A phenylalanine on a loop of kynurenine formamidase (BNA7) from Scheffersomyces stipitis marked one end of the site, where a 121-residue nanobody surrounded it with CDR1 and CDR2. CDR3 reached across neighboring loops to a helical patch of aromatic residues.

Target sequence: MSEKIVFYGKEQLQRIRIFNYSESNDKTLIVLHGGGWRDPRNSYNDFEDMANYILEEKKATNINIIGIDYRLSPFIKHPVHLIDVLTAFRYILENYKTGQLSIVGHSVGATLLLEILNYVEIIQTGLEQLETSEPSIEELQTLFDFISKNLTFKTMYFLDGIYDVRALLEEYPSYDFFVKSAFVSTVAIEEASQLSWKQHNEAFKIAVDKYEILHSLEDELLSLNQPKLFAKYLQDRKIECSFRTGNWGEHEQVYRSQAVSEHVLQNM

Starting nanobody: EVQLVESGGGLVQPGGSLRLSCAASGFTFDEYYMTWVRQAPGKGLEWVAAINQDGEKTDYVDSVKGRFTISRDNAKKSLYLQMNSLRAEDTAVYYCARFGAWKEFTMFDYRGQGTLVTVSS

All structures and binding effects described here came from computation, not measurement. Residues are numbered sequentially along each chain, without an antibody numbering scheme.

Taken on its own, the CDR2 substitution N52I was predicted to disfavor binding. The binder's Asn52 had rested against that loop phenylalanine, Phe75, and with isoleucine no reliable binding mode emerged. A side chain branching so near the backbone may have fitted poorly despite being more hydrophobic. The starting nanobody remained the working design.

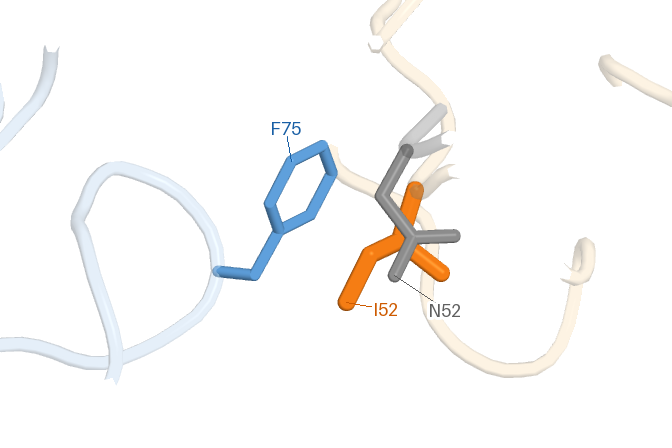
N52I beside target Phe75, with the old side chain in gray, the new one in orange and the target in blue. Each close-up shows one of several predicted models, with close polar atoms joined by dashes; the text follows the consensus of the predictions, so the two can differ.

The complex with the binder bearing A50W was likely looser, by prediction, than with the working design. The binder's Ala50 had also touched target Phe75, and this candidate could not be placed with confidence. An indole probably needed more room than the methyl group had occupied.

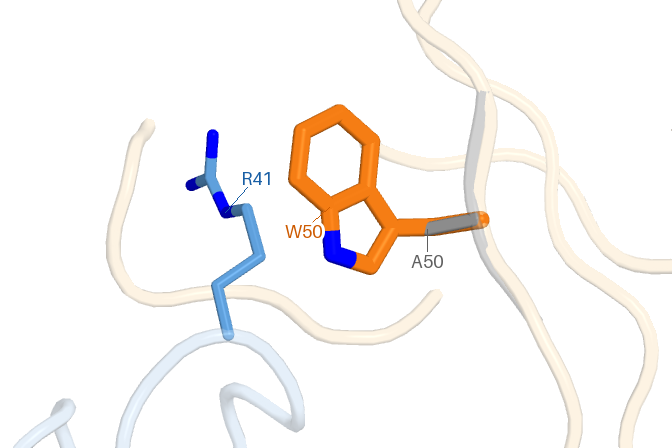
A50W and target Arg41, with the old binder laid onto the new pose.

Carrying D54T in CDR2, the binder formed a modelled interaction that roughly matched that of the working design. Its Asp54 had only grazed target Gln12, and threonine found no lasting partner. Some contacts lapsed elsewhere, including a salt bridge from binder Asp109 to target Arg41, but so did a repulsive approach by binder Arg98 to the same arginine. The substitution was not kept.

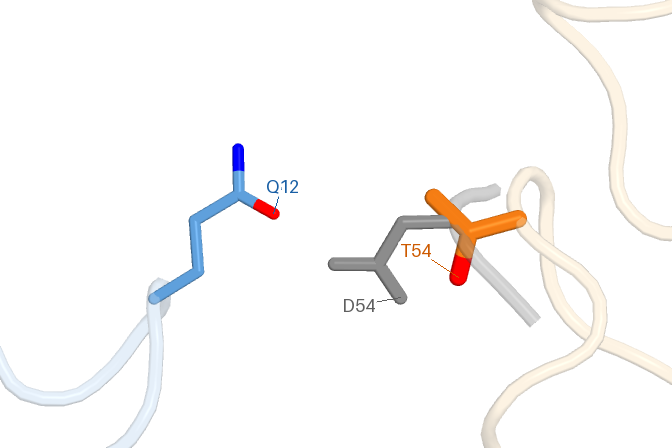
D54T shown with target Gln12.

For the A50V candidate, binding was expected to be stronger than the working design's. Valine lay against target Phe75 just as alanine had, so the gain presumably came from filling the same space more snugly, without the bulk of tryptophan. A50V joined the working design.

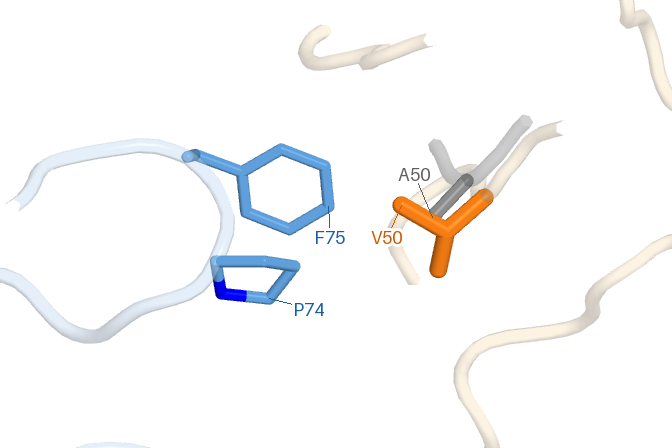
A50V shown with target Pro74 and Phe75.

In the M107I candidate, the computed bond with the target was about as strong as in the working design. Both side chains at this CDR3 position met Phe177 in the target's helical patch, suggesting that either supplied adequate nonpolar surface. Nearby, binder Phe105 traded target Leu221 for Phe178. Methionine stayed.

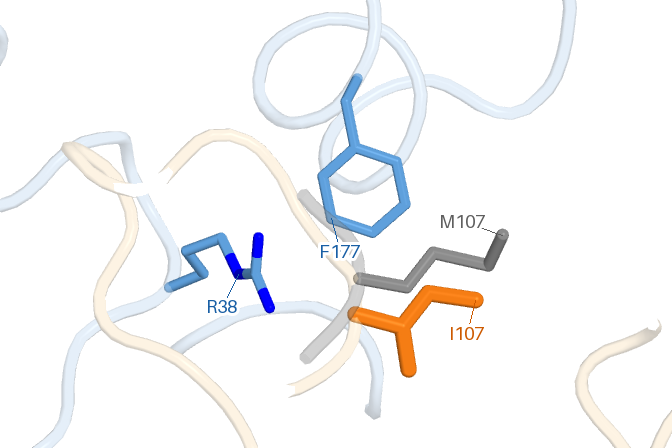
M107I shown with target Arg38 and Phe177.

Taken together, F105K and M107W in CDR3 were predicted to favor binding. Lys105 kept the phenylalanine's contact with target Tyr175, plausibly through its methylene chain, but gave up Leu221. Trp107 only brushed target Arg38 and Phe177, while binder Trp102 gained target Tyr175 and lost contacts with Arg38, Asp39 and Glu252. These shifts did not clearly explain the gain, and neither substitution could be credited alone. Both were carried forward.

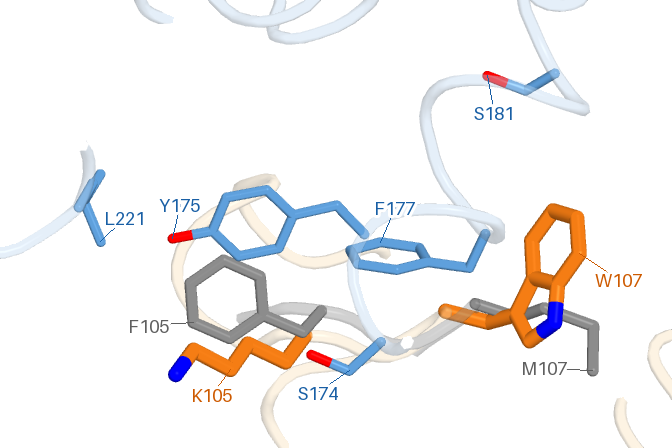
F105K and M107W shown with target Ser174, Tyr175, Phe177, Ser181 and Leu221.

With W102M and K105F, the modelled complex was likely looser than with the working design. The binder's Trp102 had spanned target Gly35, Gly36, Tyr175, Phe178, Leu221, Leu222 and His251, of which methionine retained only Gly36, Phe178 and Leu221. The restored Phe105 met target Ser174 instead of Tyr175. A slender, flexible chain probably could not replace the broad indole, although the reversion may also have contributed. The pair was dropped.

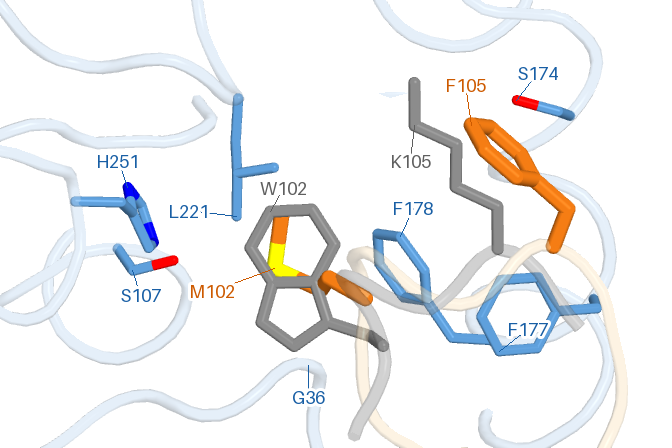
W102M and K105F shown with target residues including Gly36, Ser174, Phe178, Leu221 and His251.

Carrying K57F and K105F, the binder formed an interaction predicted to be far weaker than that of the working design. Lys57 in CDR2 had made a salt bridge with target Glu11 while leaning on Phe75, and binder Lys105 had lain along target Tyr175. The candidate yielded no trustworthy structure. Losing the charge opposite Glu11 was a plausible cause, though it was not tested separately.

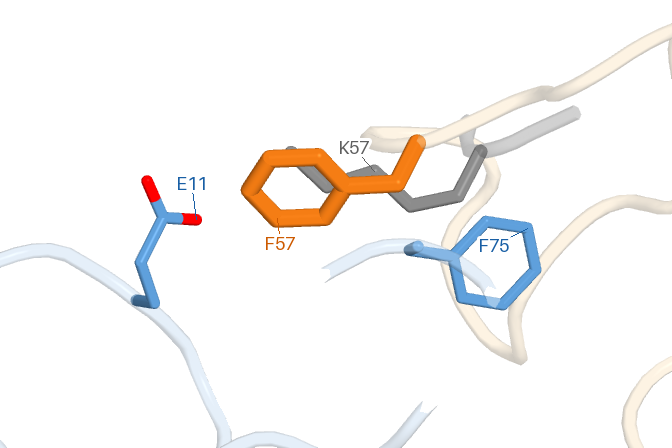
K57F shown with target Glu11 and Phe75.

For the candidate with V50Y and A101N, expected binding was much weaker than the working design's. The binder's Val50 had sat against target Phe75, while Ala101 in CDR3 had skimmed target Arg38, Asp39 and Arg41. The new arrangement was too uncertain to interpret. Crowding by tyrosine would agree with the A50W result, but the asparagine could have shared the blame.

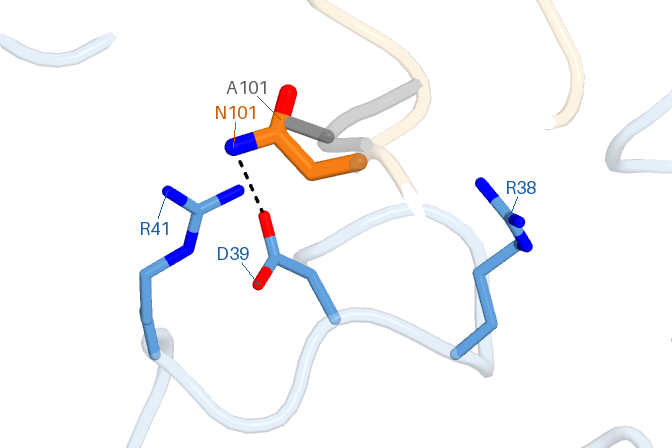
A101N shown with target Arg38, Asp39 and Arg41.

In the candidate combining K57V and F99E, the computed bond with the target was far weaker than in the working design. Valine could not preserve the salt bridge to target Glu11, and glutamate removed a CDR3 ring that had rested on target Arg38. An acid might seem a natural partner for arginine, yet no dependable complex emerged to support that pairing. Neither substitution was kept.

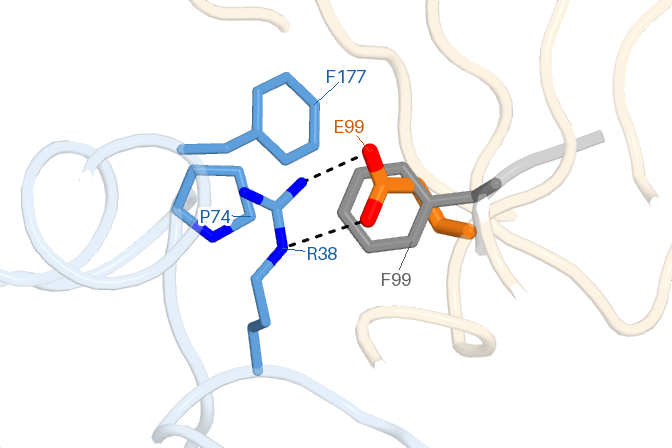
F99E shown with target Arg38, Pro74 and Phe177.

Taken together, F99W and A101S appeared in the predictions to favor binding greatly. Trp99 still lay against target Arg38, but also hydrogen-bonded to its backbone and reached Pro40 and Pro74. Ser101, like alanine, made only glancing contact. Elsewhere, binder Val50 and Asp59 picked up target Pro74, and binder Trp107 gained a backbone hydrogen bond with Arg38. The indole's wider face and NH donor offered the likeliest explanation, although serine's share was not isolated. Both entered the working design.

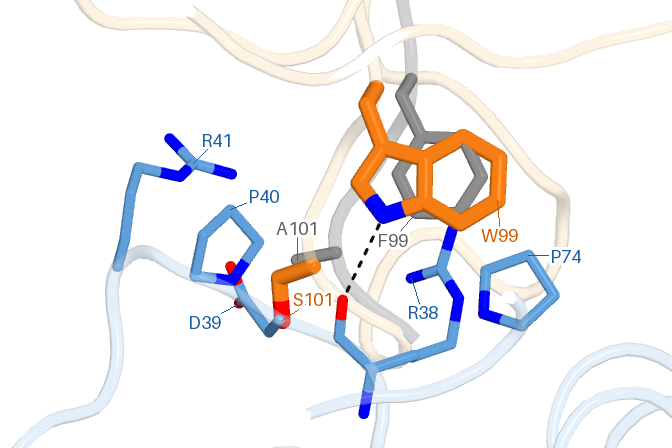
F99W and A101S shown with target Arg38, Asp39, Pro40, Arg41 and Pro74.

The complex with the binder bearing V50F and D59F was predicted to be much looser than with the working design. Both new CDR2 rings touched target Pro74 and Phe75, as their predecessors had. However, binder Trp99 lost its hydrogen bond to target Arg38 and its contact with Pro40. The added bulk may have displaced the nanobody, at a cost that a new salt bridge from binder Glu104 to target Arg41 did not repay.

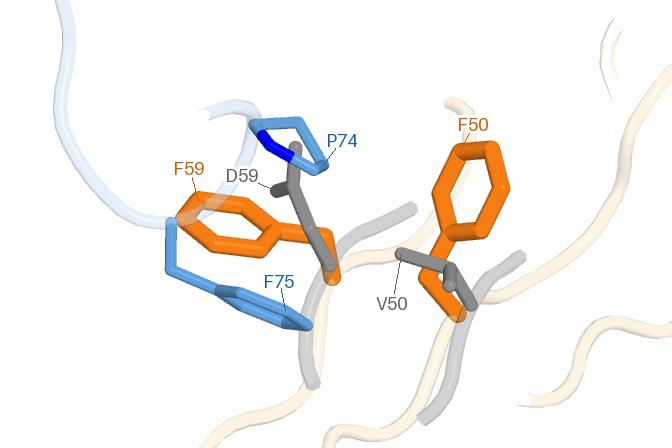
V50F and D59F shown with target Pro74 and Phe75.

Carrying G100Q and K103F in CDR3, the binder formed a modelled interaction far weaker than that of the working design. Gly100 had made a backbone hydrogen bond with target Arg38, which glutamine exchanged for light touches. Phe103 kept the lysine's contact with target Leu221 and added Glu252. Binder Ser101 gained hydrogen bonds, but Trp99 and Lys105 left target Pro40 and Tyr175, respectively. Glycine may have allowed a close approach that a longer side chain prevented.

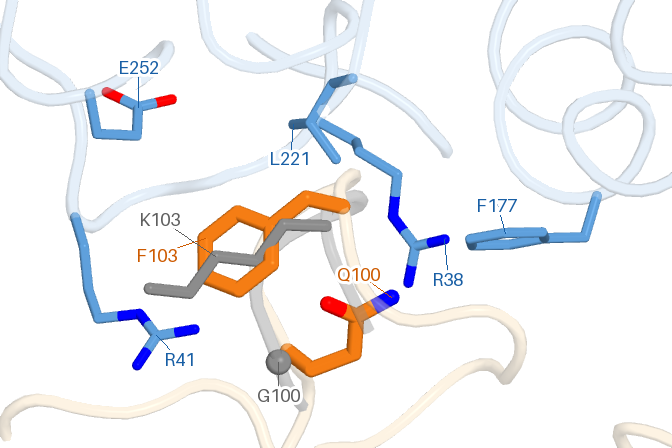
G100Q and K103F shown with target Arg38, Arg41, Phe177, Leu221 and Glu252.

For the K103R and K105L candidate, binding was expected to be on par with the working design's. Arg103 stayed on target Leu221 and added salt bridges to Glu220 and Glu250, while Leu105 maintained the contact with target Tyr175. Surface salt bridges often gain little over hydration, which may explain the tie. The pair was not adopted.

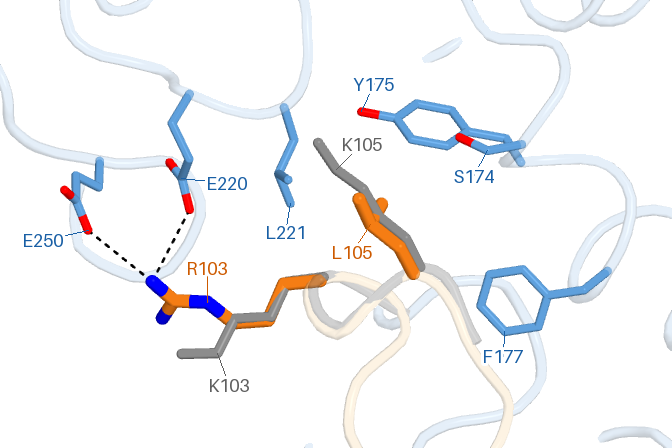
K103R and K105L shown with target residues including Tyr175, Glu220, Leu221 and Glu250.

The best design overall carried A50V, F99W, A101S, F105K and M107W. Its interface was modelled with confidence, and its predicted binding was far stronger than the starting nanobody's.

Final sequence: EVQLVESGGGLVQPGGSLRLSCAASGFTFDEYYMTWVRQAPGKGLEWVAVINQDGEKTDYVDSVKGRFTISRDNAKKSLYLQMNSLRAEDTAVYYCARWGSWKEKTWFDYRGQGTLVTVSS

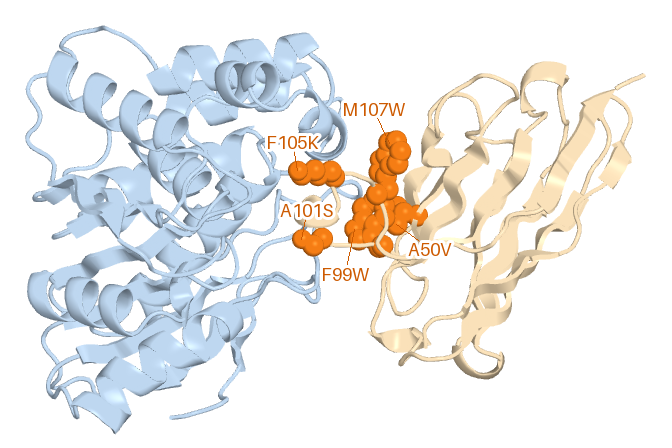
The whole final complex, with the target in pale blue, the binder in pale orange and the side chains that differ from the start as orange spheres.

Around target Pro74 and Phe75, the predictions favored a closely fitted CDR2, with a compact hydrophobic valine at 50, asparagine at 52 and a lysine at 57 that reached target Glu11. In CDR3 they favored tryptophan at 99 and glycine at 100, both hydrogen-bonded to target Arg38, and a broad tryptophan at 102 between the target's glycine pair and aromatic patch. Lysine at 105 and tryptophan at 107 were preferred as a pair, though 103 and 105 also accepted arginine and leucine together. The predictions argued against aromatic bulk at 50 and isoleucine at 52 and, on the evidence of paired substitutions only, against removing the charge at 57, placing an acid at 99, enlarging 100 or shrinking 102.